# Shaping a nanobody against a nitrogenase-associated protein

The target is a nitrogenase-associated protein from Bradyrhizobium.

Target sequence: MATIIFYQKPGCATNARQIQALKSAGHNVIAQDILKKPWDAEELRGFFGNMPVGSWFNRAAPRIKSGEVNPDTIDAASALALMVGDPLLIRRPLIDVDGARCAGLDHEPVLSLLGRKTQDDLEGCLHEANRTRCPQM

Starting nanobody, numbered sequentially along the chain: QVQLAETGGGLVQPGGARTLSCAASESILRFYNMGWYRQAPGKPRELVAEITENGGTKYGDSLKGRFTISRDNAANTVNLQMNNLAPEDTALYYCNAEAETFFRETSYWGQGTQVTVSS

Computed backbone of the complex, before any changes:
């Protein structure tokens, strides 16, 4: 059993399924609203580890789809400054497991917390409505 | 990593028609929401058309029903039929593929194909 702080966008069906998967695995999940947290750059940087800067972004955000923000060319300091001012740009979820910070569930320490059977089920079908059509990714 | 390649651009006279095609490097596009966007010089990139993995479509407000998006999952392509083209349709047209999975959201963009409408 771990204590997990899960930074989500309320109303996101994917975040809700991710939270439920962690709870079903027996963990204490504390959900927080990523859009309402007063982030600072140093704190935020700690979630991304060695990930490429382009992977830090929510690419569905309007400012990215319009081309105003280009995740593939921006440097780390500029990316963090943008995200502090506009948390919608941050990839979801950000996760803190007993003080260890990461982004997404496909990395440690979170991936192991999902449990082996749950991982297989969830990777097999990645949209709620289309589990039988899961990608061969 | 999915790579997207747009074809079908070029010079078109006003009133003309053109079909753009977007091909993917992997045969998994049937799991993606696909879209066409365009960007004229000095303007932000704007939505032209989207087609969901389930076949639902959505079009940009300014297109007046002149454009049709379709997907061919067997050919792993997404097409944009453009009719009654006008100079204001001149832009670089981009293909986009998006998927939201349990583990991550992914988004891929092509390099774009130029459509130029001039008399």
């Amino acid at each position: 059993m771990a204590t997990i702080i899960f930074y989500q966008k309320p109303g996101c069906a994917t975040n809700a399924r991710q939270i439920q998967a962690l709870k079903s695995a027996g963990h204490n999940v504390i959900a927080q609203d990523i859009l309402k947290k007063p982030w600072d750059a140093e704190e935020l940087r700690g979630f991304f580890g060695n990930m490429p800067v382009g992977s830090w972004f929510n690419r569905a955000a309007p400012r990215i789809k319009s081309g105003e923000v280009n995740p593939d060319t921006i440097d780390a300091a500029s990316a963090l400054a943008l995200m502090v001012g506009d948390p919608l740009l941050i990839r979801r979820p950000l996760i803190d497991v007993d003080g260890a910070r990461c982004a997404g569930l496909d990395h440690e320490p979170v991936l192991s917390l999902l449990g082996r059977k749950t991982q297989d089920d969830l990777e097999g079908c990645l949209h709620e409505a289309n589990r039988t059509r899961c990608p061969q990714m | 990593q999915v790579q997207l390649a747009e074809t079908g651009g070029g010079l078109v006279q006003p009133g003309g028609a053109r079909t753009l095609s977007c091909a993917a490097s992997e045969s998994i596009l049937r799991f993606y929401n696909m879209g066409w966007y365009r960007q004229a010089p000095g303007k932000p990139r704007e939505l032209v058309a989207e087609i969901t993995e389930n076949g639902g479509t959505k079009y940009g407000d300014s297109l007046k029903g002149r454009f049709t998006i379709s997907r061919d999952n067997a050919a792993n392509t997404v097409n944009l039929q453009m009719n009654n083209l006008a100079p204001e349709d001149t832009a670089l047209y981009y293909c986009n593929a998006e998927a939201e999975t349990f583990f991550r959201e992914t988004s891929y963009w092509g390099q774009g194909t130029q459509v130029t409408v001039s008399s």

All structures and binding effects here are model predictions, and experiments might show otherwise.

## The aromatic tip of CDR3 and its flanks

Round 1 makes R30N in CDR1 with E98D and F103W in CDR3, and the modelled interaction gets stronger. The shorter D98 keeps the salt bridge to target K65 and now rests against target A60. W103 covers target L105, D106, L111 and L114, as the phenylalanine did, but leaves E123. This leucine-rich patch plausibly suits a broad ring. N30 only grazes the target. The nanobody shifts, its N96 replacing Y37 as a hydrogen-bond partner of target K65, and its R45 losing a backbone hydrogen bond to target S66. No substitution can be credited alone, and all three pass into the running best.

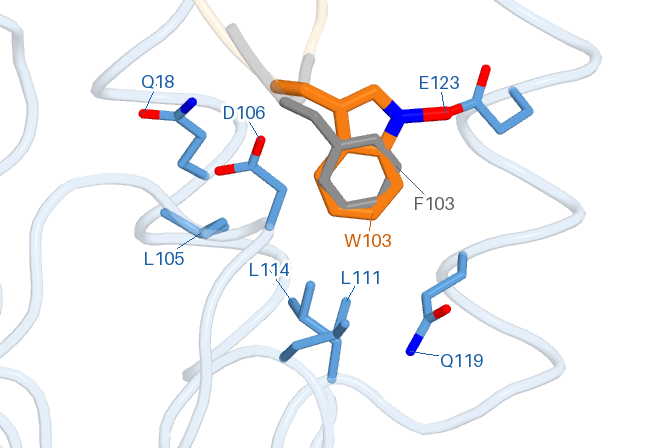
F103W beside target L105, D106, L111 and L114, with the old side chain gray, the new one orange and target residues blue. Each close-up shows one of several predicted models, with close polar atoms joined by dashes; some don't hold up in repeat predictions, and the text doesn't count them.

Round 2 tries N30H, T101V, F102Y and W103K, and the result is expected to be a far weaker binder. It has no reliable placement, so only the old contacts can guide us. Binder F102 lies against target Q18, A21, L105, L114 and L122, with W103 alongside. Bringing a hydroxyl and a charge into this largely nonpolar region is probably costly. The running best stays.

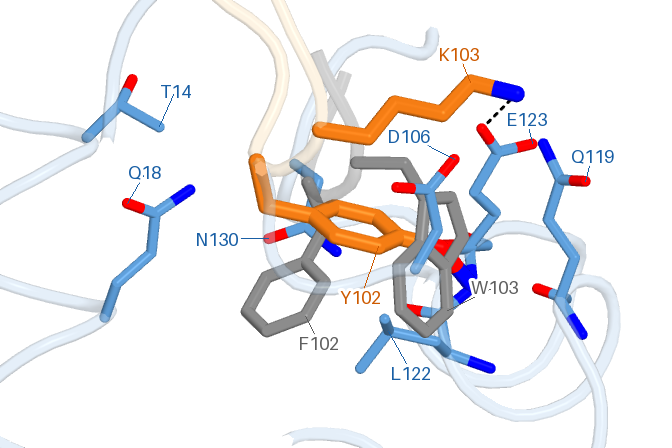
F102Y and W103K, shown with target Q18, D106 and L122.

Round 3 combines L29T, E100Y, W103H and E105Q, which is computed to be unfavorable. Y100 gains contacts with target C12, N15 and R92, while Q105 trades the salt bridge to target R92 for hydrogen bonds to N58 and the R92 backbone. T29 stays out of contact. H103, however, loses the target leucines and touches only D106. The new polar contacts may not repay that lost hydrophobic cover, and the set is dropped.

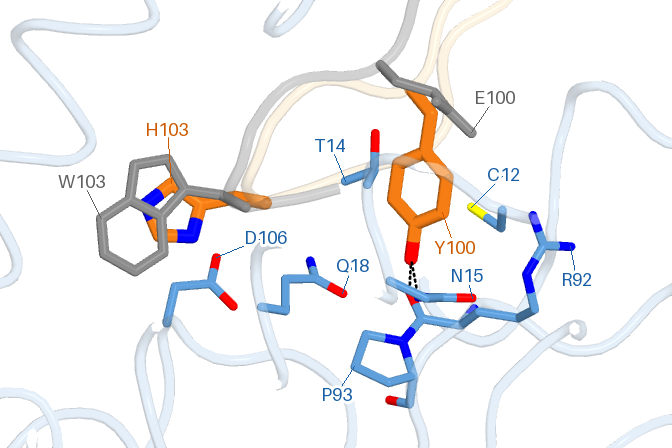
W103H and E100Y, shown with target T14, N15, R92 and D106.

Round 4 introduces N30Y, D98S and F102Y, and the modelled interaction gets much weaker. No dependable pose emerges. Serine cannot supply the charge that D98 pairs with target K65, and tyrosine again adds polarity at the tip. Either could contribute, and nothing is kept.

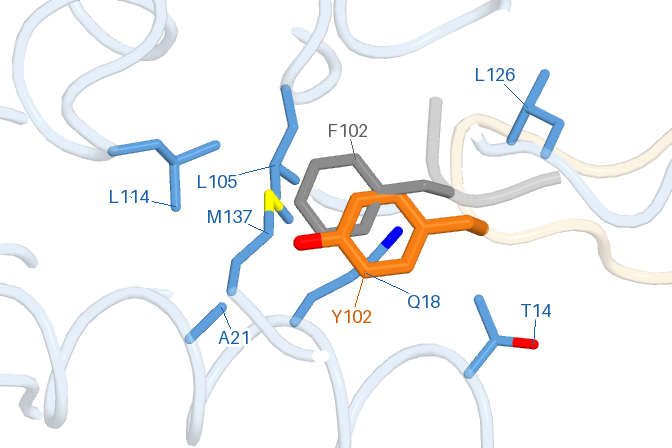
F102Y, shown with target Q18, A21, L105 and L114.

In round 5, D98Q, T101A, F102Y and E105D are predicted to be severely damaging. The binding geometry is uncertain, but both of the binder's flanking acids have changed: the partner of target K65 is neutralized, and the partner of target R92 is shortened. Their effects cannot be separated from those at the tip, and the running best stands.

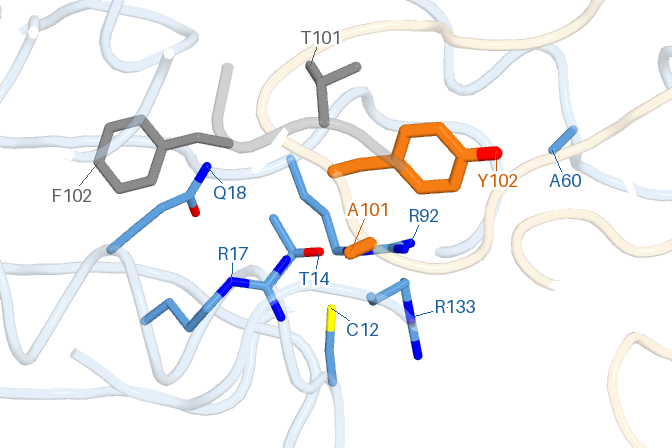
F102Y and T101A, with the variant laid onto the earlier design's pose near target T14, R17 and Q18.

Round 6 makes L29F, F102Y and R104K, giving what is expected to be a weaker binder. Here the tyrosine can be inspected. In a shifted pose, Y102 keeps its backbone hydrogen bond to target Q18 and reaches L126, but leaves A21 and L114. Its neighbour W103 also loses target L111 and L114. There are gains, with F29 bonding through backbone to target R133, K104 touching target R91 and binder E50 pairing with target K65. They apparently do not offset the poorer seating of the rings, and the variant is discarded.

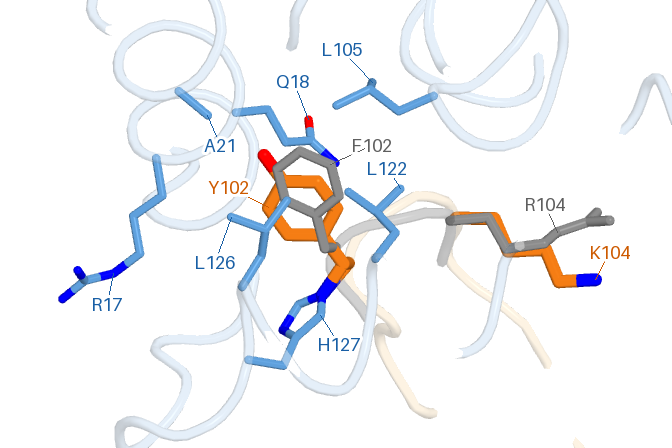
F102Y and R104K, shown with target Q18, A21, L105, L122 and L126.

## The rim of the interface

Round 7 brings L29E and N30D in CDR1 with E53S in CDR2, and is predicted to be tolerated, with essentially no change. None of the new side chains holds a lasting contact, and only the light touch of N30 on target A129 and N130 disappears. These positions seem to contribute little in this pose, and the running best is unchanged.

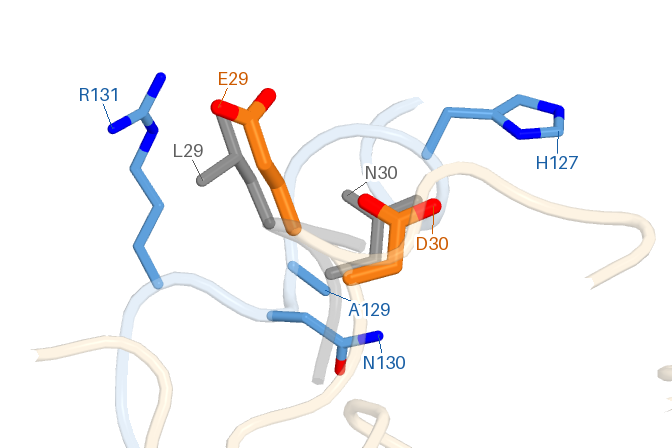
N30D and L29E, shown with target A129, N130 and R131.

With S27D, T101L and S107I in round 8, the modelled interaction gets weaker. D27 and L101 only brush the target, while I107 keeps the contact with target R59 and extends to K65. As the pose moves, binder E50 pairs with target K65. Binder E100 pairs with target R92 and exchanges its hydrogen bond to T14 for a backbone one. These contacts do not explain the decline, and the substitutions are left behind.

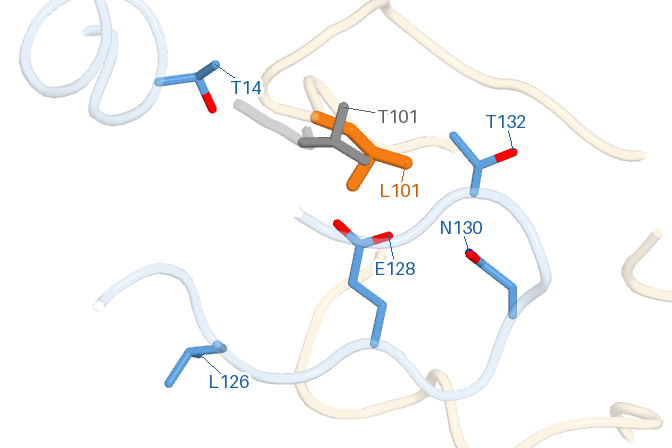
T101L, shown with target T14, L126 and E128.

## Around the target's K65 and R92

Round 9 tests D98E, E100Q and F102W, a set computed to be highly unfavorable. The nanobody finds no convincing position. Glutamate at 98 paired with target K65 in the starting design, so it is an unlikely sole cause. Tryptophan may be too large for the space F102 occupies, though the change beside target T14 could matter too. None is retained.

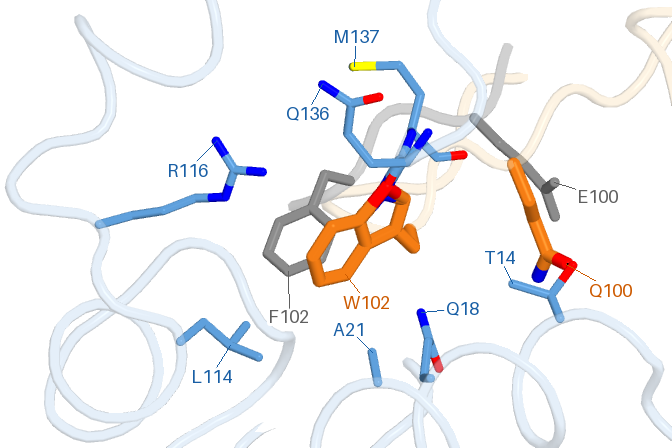
F102W and E100Q, shown with target T14, Q18, A21 and L114.

Round 10 applies N96D, D98L, F102S and E105L, and is predicted to be very damaging. Without a trustworthy structure, the explanation is chemical inference. The leucines remove the acids facing target K65 and R92, and serine removes the ring lying between target Q18 and the hydrophobic patch. The new acid at 96 does not rescue the design, which is set aside.

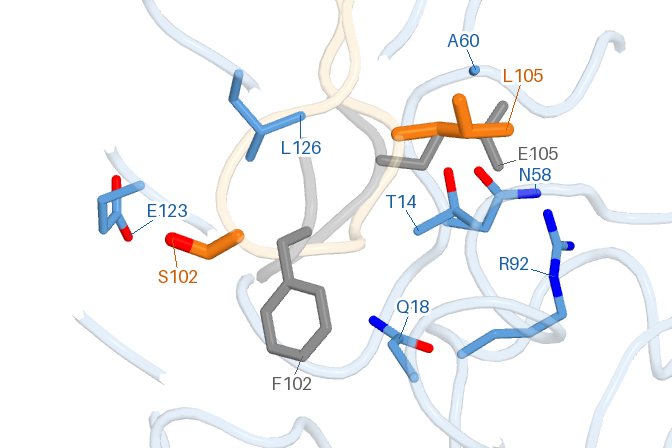
F102S and E105L, with the variant laid onto the earlier design's pose near target Q18, A60 and R92.

After E50Q, E105S and S107E in round 11, the nanobody is expected to be a much weaker binder. Its placement is unresolved. S105 cannot form the salt bridge to target R92, and Q50 removes a charge near target K65. An acid at 107 might look complementary to the nearby target R59, but any benefit is not enough, and the running best holds.

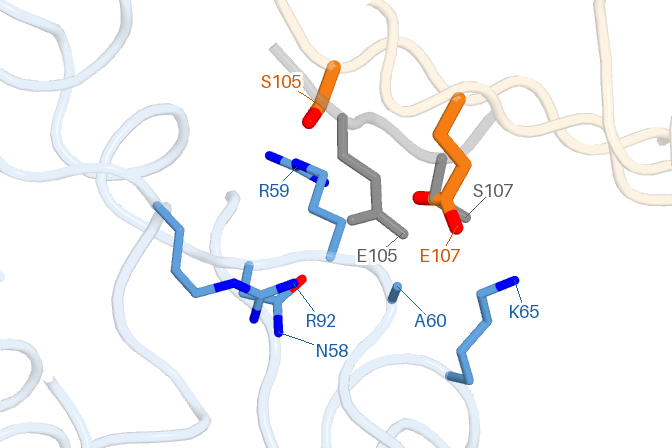
S107E and E105S, shown with target R59, K65 and R92.

Round 12 makes L29F, R104V and E105R, and the modelled interaction gets far weaker. No pose is well defined. Of these positions, only 105 holds a steady contact in the running best, and arginine there would face the like charge of target R92. Repulsion is a reasonable guess, and the set is not adopted.

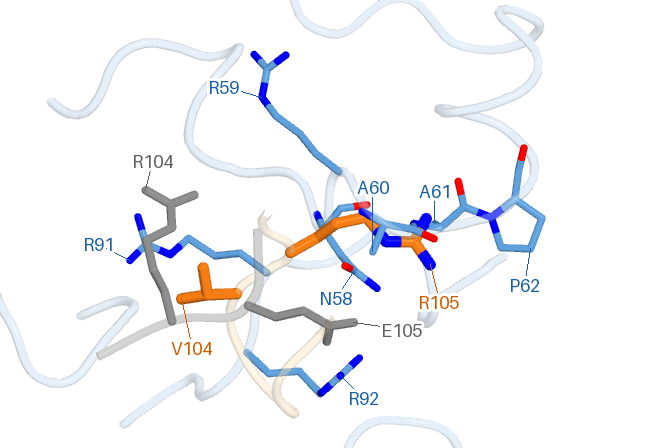
E105R and R104V, with the variant laid onto the earlier design's pose near target A60, R91 and R92.

In round 13, L29F, D98Y and R104K are computed to be strongly unfavorable. The complex cannot be placed with confidence, whereas round 6 kept a pose with the same L29F and R104K. Suspicion therefore falls on D98Y, which puts a bulky neutral ring where a small acid meets target A60 and K65, although it is not tested alone. The round 1 design remains the running best.

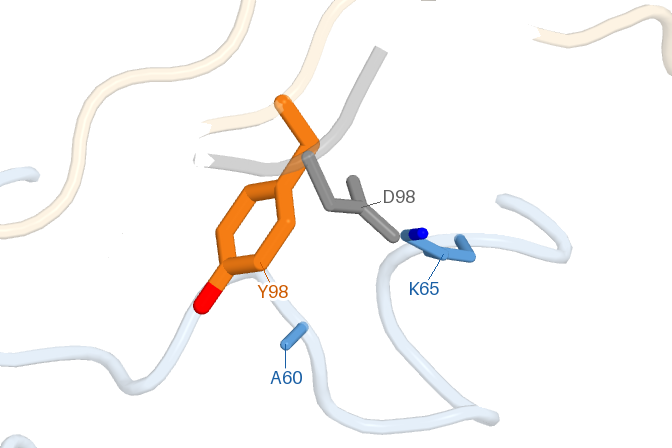
D98Y, shown with target A60 and K65.

Round 14 combines L29T, E53Q, R104E and E105H, and is predicted to be advantageous. H105 replaces the salt bridge to target R92 with a hydrogen bond and lies against target A60, so a negative charge is not essential here. T29, Q53 and E104 make no persistent contact, and binder E100 loses its hydrogen bond to target T14. Histidine's mix of packing and polarity may help, but its share is not isolated. All four substitutions join the running best.

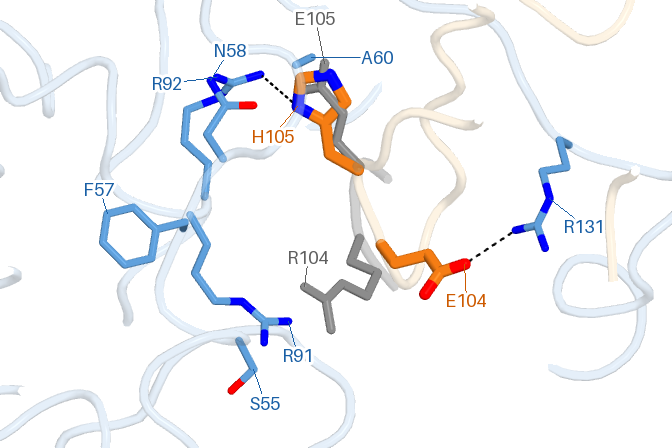
E105H and R104E, shown with target A60, R91 and R92.

Round 15 introduces E100N, E104R and T106Y, and the modelled interaction gets stronger. N100 hydrogen-bonds to target T14, giving up the salt bridge that E100 has with target R92 in the running best. The restored R104 now pairs with target D106, despite lying near the positive R91. Y106 reaches target E128 and R131, where threonine had no stable contact. The pose also shifts, pairing binder E26 with target R131 and bringing binder T101 against target C134. The wider footprint plausibly contributes, and the three substitutions are kept together.

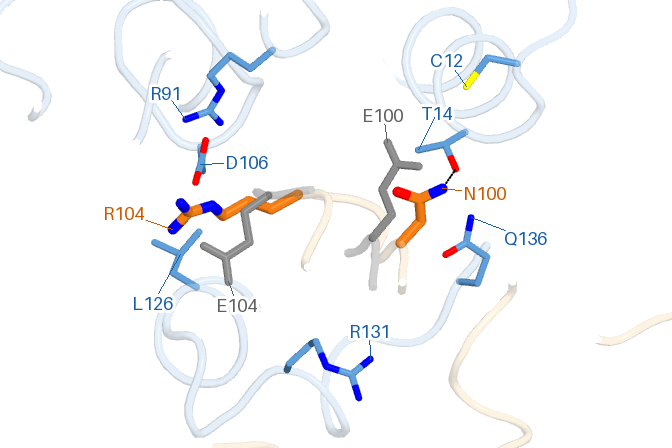
E100N and E104R, shown with target T14, R91 and D106.

## The whole interface

The round 15 design is the overall best and is expected to be a far stronger binder than the start, with a confidently predicted interface. It carries L29T, R30N, E53Q, E98D, E100N, F103W, E105H and T106Y, with position 104 back to arginine.

Final sequence: QVQLAETGGGLVQPGGARTLSCAASESITNFYNMGWYRQAPGKPRELVAEITQNGGTKYGDSLKGRFTISRDNAANTVNLQMNNLAPEDTALYYCNADANTFWRHYSYWGQGTQVTVSS

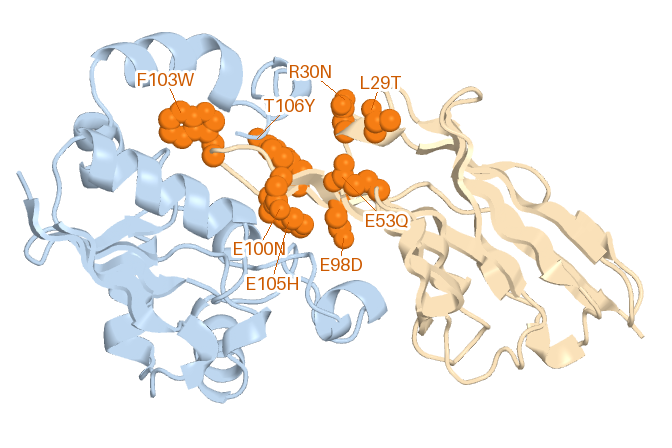
The final complex, with the target pale blue, the binder pale orange and side chains that differ from the start as orange spheres.

The predictions favor an aromatic CDR3 tip, with F102 against target Q18, A21 and the nearby leucines, and W103 spread over target L105, L111, L114, L122 and L126. They also favor a short acid at binder 98 for target K65, supported by binder N96 and the framework residues Y37, R45 and W109.

Around this core, the preferred combination has a small hydrogen-bonding residue at 100 for target T14, arginine at 104 for target D106, and histidine at 105 against target A60. Binder E26, Y106 and Y108 gather around target R131, while binder positions 29, 30 and 53 appear permissive.

The predictions argue against adding a hydroxyl or changing size at 102, putting polar or charged residues at 103, losing the acid at 98, and placing arginine at 105. Because the substitutions always come in groups, each of these preferences is an inference.